# Nanobody substitutions against an HPt domain-containing protein

The target is an HPt domain-containing protein from Eubacteriales.

Target sequence: MSRITDELSKYGCDMNTTLERFLGDEDFYEKCLIEMLGDSSFRELGEALEQKNVKAAFESAHTLKGLAANMGLDSMLDIVVELVEPLRNGMIDGLSPTYERLIAEKKTYDNIVNG

Starting nanobody, numbered sequentially along the chain: EVQLVESGGGLVKPGGSLRLSCAASGFTISDYIMAWFRQAPGKEREFVSAIFTSGGIYYADSVKGRFTISRDNAKNSLYLQMNSLRAEDTAVYYCAALISIGDDDPNKFVMVWGQGTLVTVSS

Computed backbone of the complex, before any changes:
């Protein structure tokens, strides 16, 4: 039984549903989770927001939305959705606070993984 | 339309080598997490190796140092080079991809599986 899966469940993730997508293979899930948390889209999103590049920011946020959903990181997914919808409509100003919340949430998941 | 087709399985003596191939159609493999799993008689399907969109590679402990996963993006194909084969490696080997399916629910996705290729390691 995985420490990481237990901690994610205590944090509020629906690990039963999530692991069903991975055929109950906790080892494979955990390797995917580590990879997702290291995805360059976290950094690229920040860079795109700084540069006011709406297209690049939307692409990065949309990638993170898919990754968070696949891995069952519900709190991260909720934050990413707050970025995706304005960016879809070409609105980029004022998103830095939401991005900082995303990075803080990423750090929480990083700490769970690193334990 | 999404399809994975494995090949390269066969009968091999202990200590031998095989190279498995998985041809993908209907999607671009570099955009998804690609993996090999195996299922031995009477056992559940188990993880063997994965290659991530970033190029990061992971192996199950039981195959580390003996198996090598790789991909050829030009051929849209995944490979598993298996060296120093043991009787315990006898299994049906499956190629898999983690693909999001359904636009209505972004939280829904499935692993897409090939039909499998049989590897038998026997004297």
């Amino acid at each position: 039984m995985s420490r990481i899966t237990d901690e994610l469940s205590k944090y509020g993730c629906d690990m039963n549903t999530t692991l069903e997508r991975f055929l109950g293979d906790e080892d494979f899930y955990e390797k995917c989770l580590i990879e997702m948390l290291g995805d360059s889209s976290f950094r690229e999103l920040g860079e795109a927001l700084e540069q006011k590049n709406v297209k690049a920011a939307f692409e990065s946020a949309h990638t993170l939305k898919g990754l968070a959903a696949n891995m069952g990181l519900d709190s991260m997914l909720d934050i990413v959705v707050e970025l995706v919808e304005p960016l879809r409509n070409g609105m980029i100003d004022g998103l830095s606070p939401t991005y900082e919340r995303l990075i803080a949430e990423k750090k929480t998941y990083d700490n769970i993984v690193n334990g | 339309e999404v399809q994975l087709v494995e090949s390269g399985g066969g009968l091999v003596k202990p200590g031998g080598s095989l190279r498995l191939s998985c041809a993908a159609s209907g999607f671009t493999i570099s955009d998804y997490i690609m993996a090999w799993f195996r299922q031995a008689p009477g056992k559940e399907r188990e993880f063997v190796s994965a290659i991530f969109t970033s190029g990061g590679i992971y192996y199950a402990d039981s195959v580390k140092g003996r198996f090598t996963i790789s991909r050829d993006n030009a051929k849209n194909s995944l490979y598993l080079q298996m060296n120093s084969l043991r009787a315990e490696d006898t299994a049906v080997y499956y190629c898999a991809a983690l693909i999001s399916i359904g636009d209505d629910d972004p939280n829904k996705f499935v692993m897409v599986w090939g039909q499998g290729t049989l590897v038998t390691v026997s004297s």

All structures and changes in binding described here come from prediction, not measurement.

## 1. A35V+T53A

The first candidate, A35V+T53A, is predicted to bind about as well as the starting nanobody, which remains the running best. In CDR1, valine reaches target F28, which the shorter alanine does not steadily touch. Position 53 in CDR2 has no lasting contact as either residue. The added hydrophobic contact brings no evident gain in this pairing.

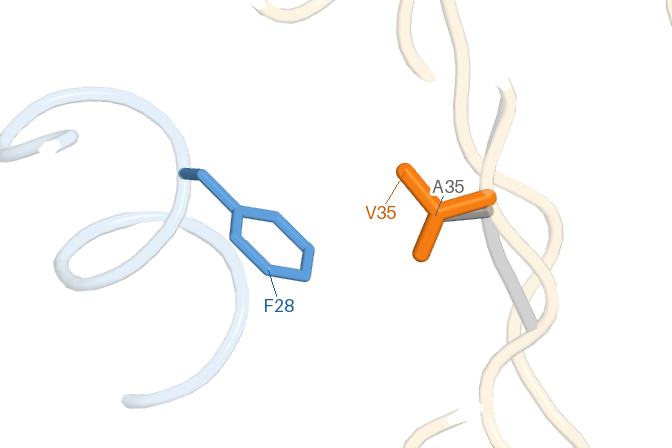
A35V beside target F28, with the old side chain in gray, the new one in orange and the target in blue. Each close-up shows one of several predicted models, with close polar atoms joined by dashes; some don't hold up in repeat predictions, and the text doesn't count them.

## 2. F52Y+G56T

F52Y+G56T is predicted to weaken binding and is dropped. In the running best, F52 of CDR2 lies against target K31, C32 and E35, while G56 only grazes E35. The candidate cannot be placed reliably on the target, so its contacts are unknown. Either the added hydroxyl or the branched threonine could interfere with the fit against this helix.

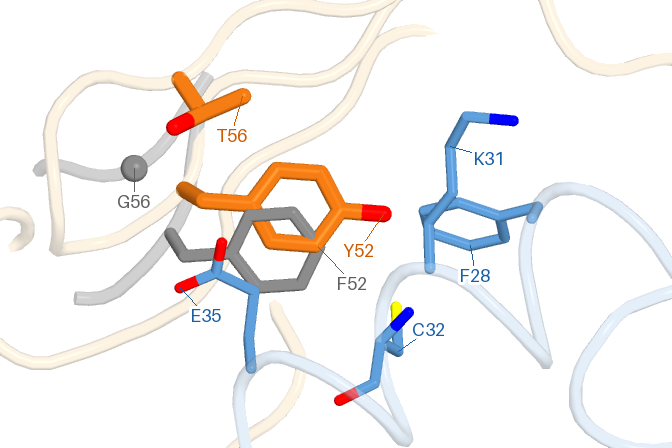
F52Y+G56T with target F28, K31, C32 and E35.

## 3. F52Y+P106I

The pair F52Y+P106I is predicted to bind worse than the starting nanobody. P106 in CDR3 originally just brushes target A69, and without a dependable model of the new complex we cannot say what isoleucine does there. Suspicion falls on the tyrosine shared with candidate 2, although neither candidate isolates it. The running best is unchanged.

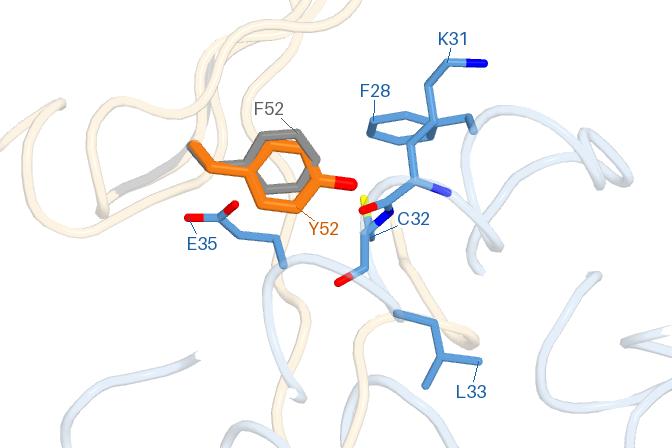
F52Y, laid onto the earlier design's pose, with target F28, K31, C32, L33 and E35.

## 4. G56S+P106L

G56S+P106L is predicted to strengthen binding and becomes the running best. Serine, like glycine, only skims target E35. Leucine, however, rests against target K65 and A69, where a longer aliphatic group suits the lysine's methylenes and the alanine's methyl. Binder F109 also trades contact with target R21 for M36 and gains a backbone hydrogen bond to target N70. Better seating of CDR3 is a plausible explanation, though the two substitutions are not tested apart.

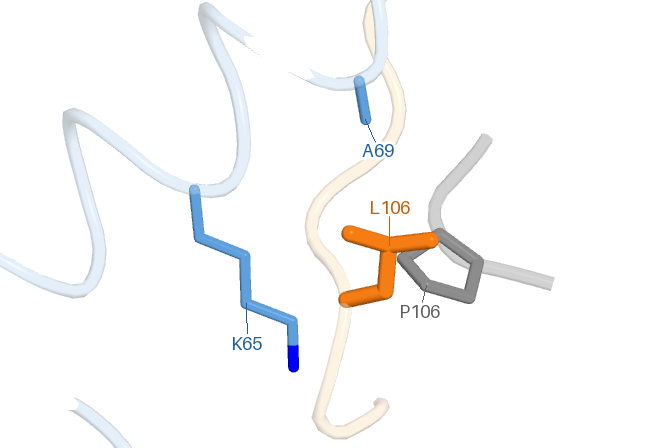
P106L with target K65 and A69.

## 5. F109L

On its own, F109L is predicted to be harmless, but it offers no gain and is not kept. Leucine at this CDR3 position preserves both the packing and the backbone hydrogen bond with target N70, and touches target F22 in place of M36. In this background, a sizeable hydrophobic side chain seems to serve without being aromatic.

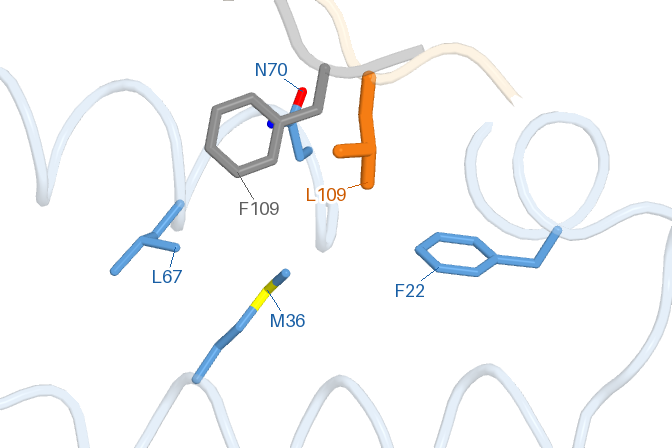
F109L among target F22, M36, L67 and N70.

## 6. S56L+D105G

S56L+D105G is predicted to be harmful, and the running best stands. Binder D105 in CDR3 makes backbone hydrogen bonds to target H62 and K65 and a salt bridge with R88, although it also lies near the like-charged target E85. Glycine removes the carboxylate and may loosen the loop, while leucine adds bulk beside target E35. Either could matter, but the candidate's placement is too uncertain to tell.

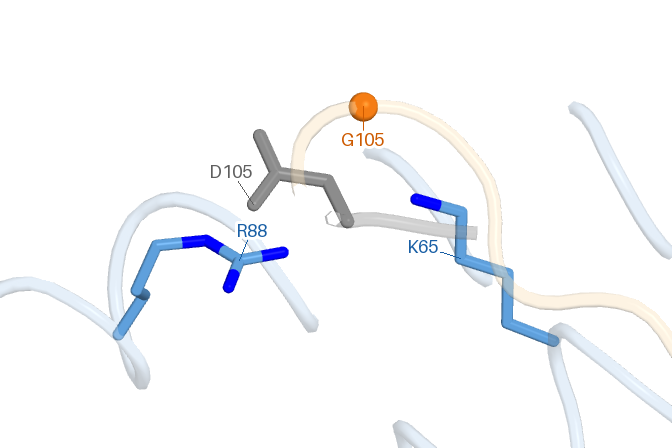
D105G with target K65 and R88.

## 7. G102P

With G102P, the nanobody is predicted to bind better, and this becomes the running best. Neither glycine nor proline at this CDR3 position holds a contact with the target, and the only change elsewhere is that binder F109 loses touch with target M36. The contacts therefore do not explain the gain. Proline restricts the backbone, so it may lower the cost of ordering the loop on binding.

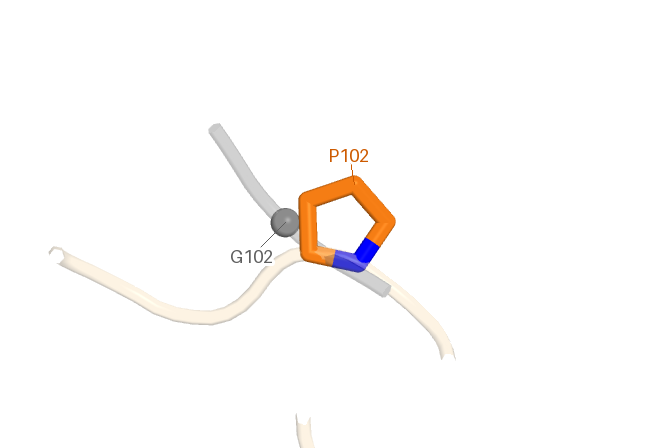
G102P, with no target residue near enough to be drawn.

## 8. I29S+K108R

I29S+K108R is predicted to leave binding essentially unchanged and is not carried forward. Position 29 in CDR1 has no stable target contact before or after. In CDR3, arginine keeps a positive charge near target R21, just as lysine does, so any repulsion presumably persists. Binder F109 regains its contact with target M36, without apparent benefit overall.

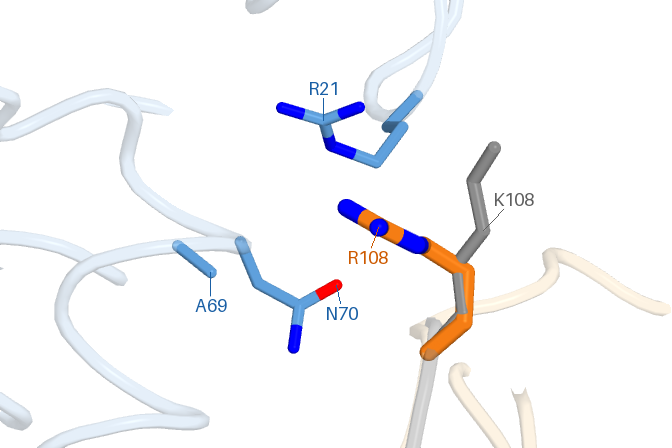
K108R near target R21, A69 and N70.

## 9. F109Q

F109Q is predicted to weaken binding greatly and is discarded. In the running best, F109 sits against target N70 and hydrogen-bonds to it through the backbone. No trustworthy arrangement emerges for the glutamine variant. Since leucine is tolerated in candidate 5, the likely difficulty is placing a polar amide in a largely nonpolar neighborhood.

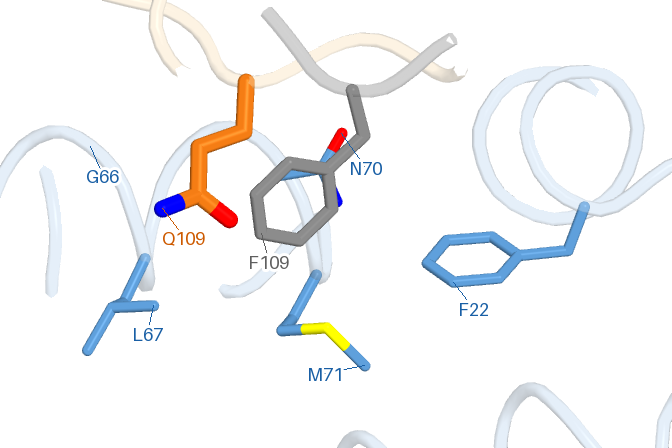
F109Q with target F22, G66, L67, N70 and M71.

## 10. Y32E+K108R

Y32E+K108R is predicted to bind far better and becomes the running best. Binder position 32 in CDR1 has no persistent target contact as either residue. R108 lightly touches target N70 and no longer shows the lysine's close approach to the positive target R21.

The acidic stretch of CDR3 also changes partners. Backbone hydrogen bonds now join binder D103 to target H62, D104 to target R88 and D105 to target K65, while D105 gives up its bond to H62 and its salt bridge with R88. Less repulsion and a better seated loop could explain the gain. K108R brings no such benefit alongside I29S, so Y32E may be involved, but neither substitution is tested alone.

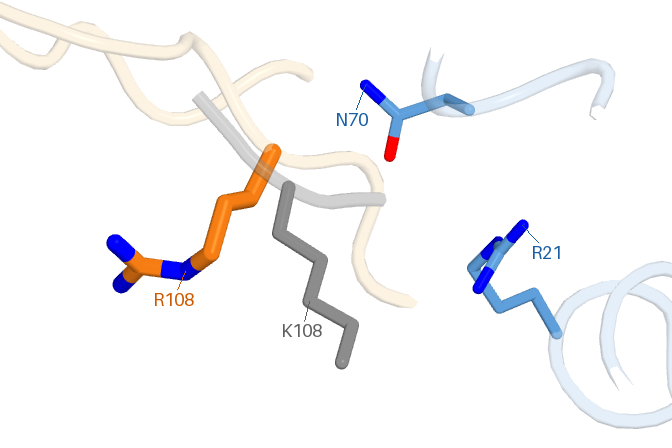
K108R with target R21 and N70.

## 11. F109Q

Repeated on the new running best, F109Q is again predicted to be very harmful and is rejected. Here the phenylalanine nestles against target M36, L67 and N70, with a backbone hydrogen bond to N70. Glutamine still touches N70 but loses that bond and the contacts with M36 and L67. This supports the idea that the site needs a hydrophobic occupant.

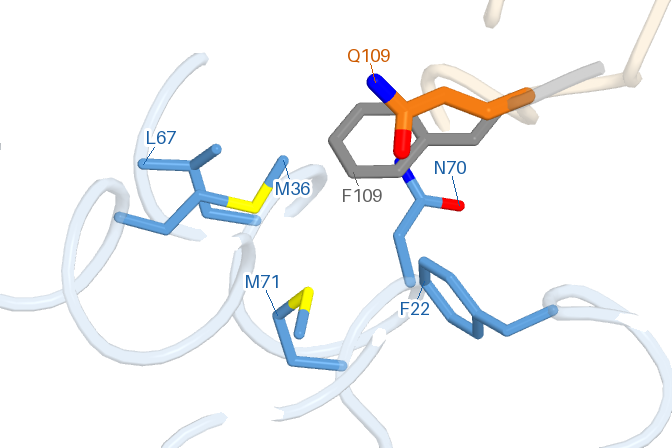
F109Q among target F22, M36, L67, N70 and M71.

## 12. I99L+F109L

Together, I99L+F109L are predicted to weaken binding, so neither is kept. Position 99 in CDR3 makes no steady contact either way. L109 retains the packing and backbone bond with target N70 but loses M36 and L67. The backbone bonds gained in candidate 10 also disappear as binder D105 returns to target H62 and R88. F109L is neutral in candidate 5, so either the rearranged loop depends more on phenylalanine or I99L carries a cost of its own.

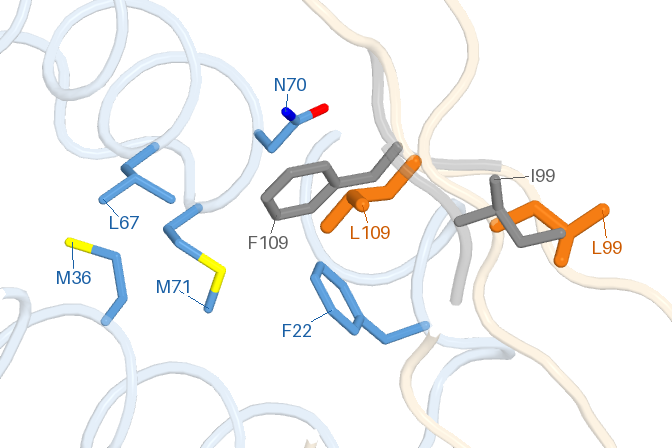
I99L+F109L with target F22, M36, L67, N70 and M71.

## 13. F52D+Y58L

The candidate F52D+Y58L is predicted to bind far worse than the running best and is set aside. Aspartate forms a salt bridge with target K31, but it loses the ring's contact with C32 and puts a negative charge beside target E35. Leucine touches target D27 and K31, giving up the tyrosine's packing and hydrogen bond with E35. The new ion pair apparently cannot compensate for removing both CDR2 rings, though their separate shares are unknown.

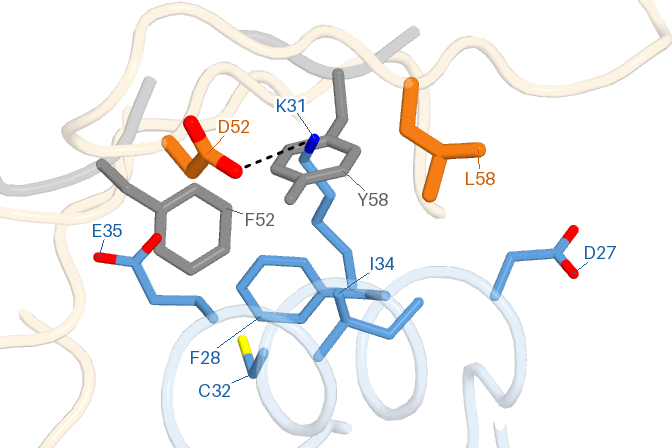
F52D+Y58L with target D27, F28, K31, C32, I34 and E35.

## 14. N107Y

N107Y is predicted to be harmful and is not adopted. The backbone hydrogen bond from this CDR3 position to target N70 survives, so the cost seems to arise elsewhere. Binder D103 and D104 lose their bonds to target H62 and R88, which pair with D105 again. Binder R108 comes close to target R21, and F52 loses contact with target K31. The larger side chain may disturb how the loop sits.

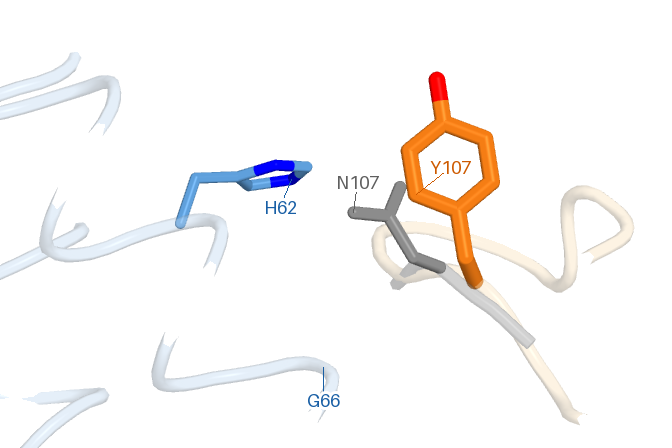
N107Y near target H62 and G66.

## 15. F52Y

F52Y, this time alone, is predicted to weaken binding sharply, leaving the running best in place. Phenylalanine covers target K31, C32 and E35, whereas tyrosine keeps only E35. The hydroxyl probably lacks room or a suitable partner and displaces the ring. This substitution could thus account for the losses in candidates 2 and 3, although its partners there may also contribute.

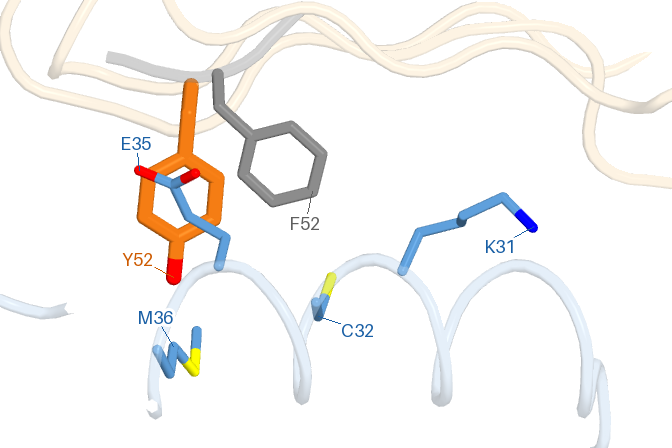
F52Y with target K31, C32, E35 and M36.

## 16. S54N+Y59M

With S54N+Y59M in CDR2, the nanobody is predicted to bind much worse, and the pair is dropped. Asparagine hydrogen-bonds to target E35 as serine does, while methionine loses the tyrosine's glancing contact with target K31. Elsewhere, binder F47 parts from target K31 and binder L98 from target F28. That suggests a looser fit along the helix, but the local contacts hardly explain so large an effect.

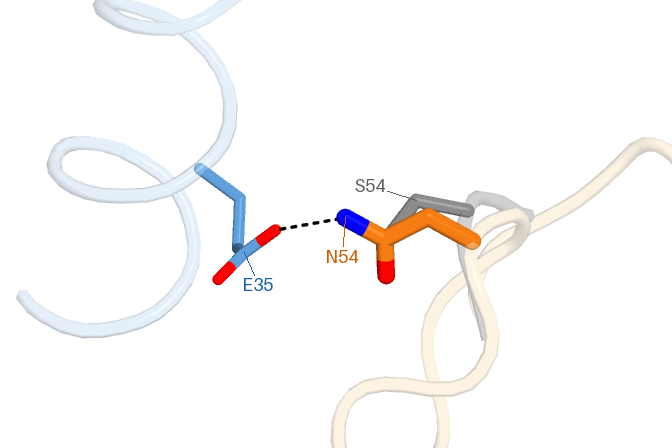
S54N beside target E35.

## 17. F52V+Y59F

F52V+Y59F is predicted to be strongly harmful and is not retained. No reliable complex is obtained, so we can reason only from the old contacts. Valine is probably too short to replace the ring against target K31, C32 and E35. Binder Y59 only brushes target K31, but both candidates that alter it fare badly, so losing its hydroxyl cannot be assumed harmless.

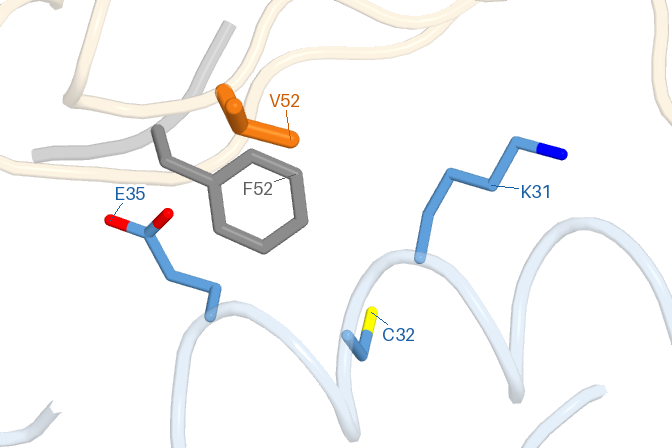
F52V with target K31, C32 and E35.

## 18. S56R+D103H

S56R+D103H is predicted to bind worse, and the running best stays. S56, which in this background hydrogen-bonds to target E35, gives way to an arginine that lies against E35 and forms a salt bridge with it. Histidine loses the backbone bond that D103 makes to target H62. Binder D104 releases target R88, D105 returns to target H62 and R88, and L106 lifts off target K65 and A69. The disruption of CDR3 plausibly outweighs whatever the arginine offers.

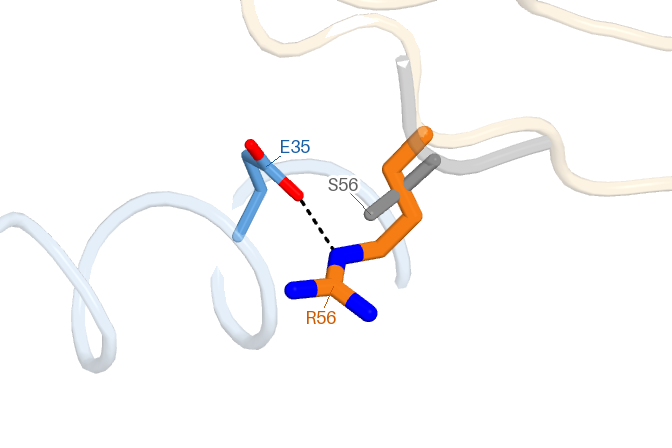
S56R beside target E35.

## The final design and what the target wants

The overall best is candidate 10, which carries Y32E+G56S+G102P+P106L+K108R. It is predicted to bind far better than the starting nanobody, and its interface is modelled with confidence.

Final sequence: EVQLVESGGGLVKPGGSLRLSCAASGFTISDEIMAWFRQAPGKEREFVSAIFTSGSIYYADSVKGRFTISRDNAKNSLYLQMNSLRAEDTAVYYCAALISIPDDDLNRFVMVWGQGTLVTVSS

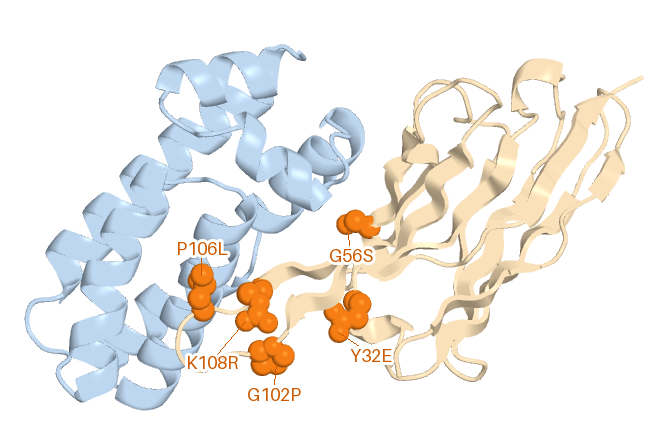
The final complex, with the target in pale blue, the binder in pale orange and side chains that differ from the start as orange spheres.

The predictions favor a hydrophobic surface around target F28, supplied by binder I33, F37, F47, L98 and M111, with W113 against target L23. These positions are never varied, so their role rests on the modelled contacts. Against target K31, C32 and E35, the preference is for phenylalanine at binder position 52, with the hydroxyl-bearing S54, S56 and Y58 hydrogen-bonding to E35.

In CDR3, the predictions favor leucine at 106 against target K65 and A69, and a large hydrophobic residue at 109, most safely phenylalanine, against target M36, L67 and N70. They also favor a loop shape that lets binder D103, D104, D105 and N107 make backbone bonds to target H62, R88, K65 and N70, respectively. Proline at 102 is predicted to be helpful without steady target contact, and E32 with R108 is favored as a pair.

The changes to avoid, on these predictions, are replacing binder F52, even with tyrosine, putting a polar residue such as glutamine at 109, and unseating the acidic stretch of CDR3. Binder Y58 and Y59 deserve caution too, though they are only changed alongside other residues. A new salt bridge is not expected to pay when existing packing and hydrogen bonds are lost with it.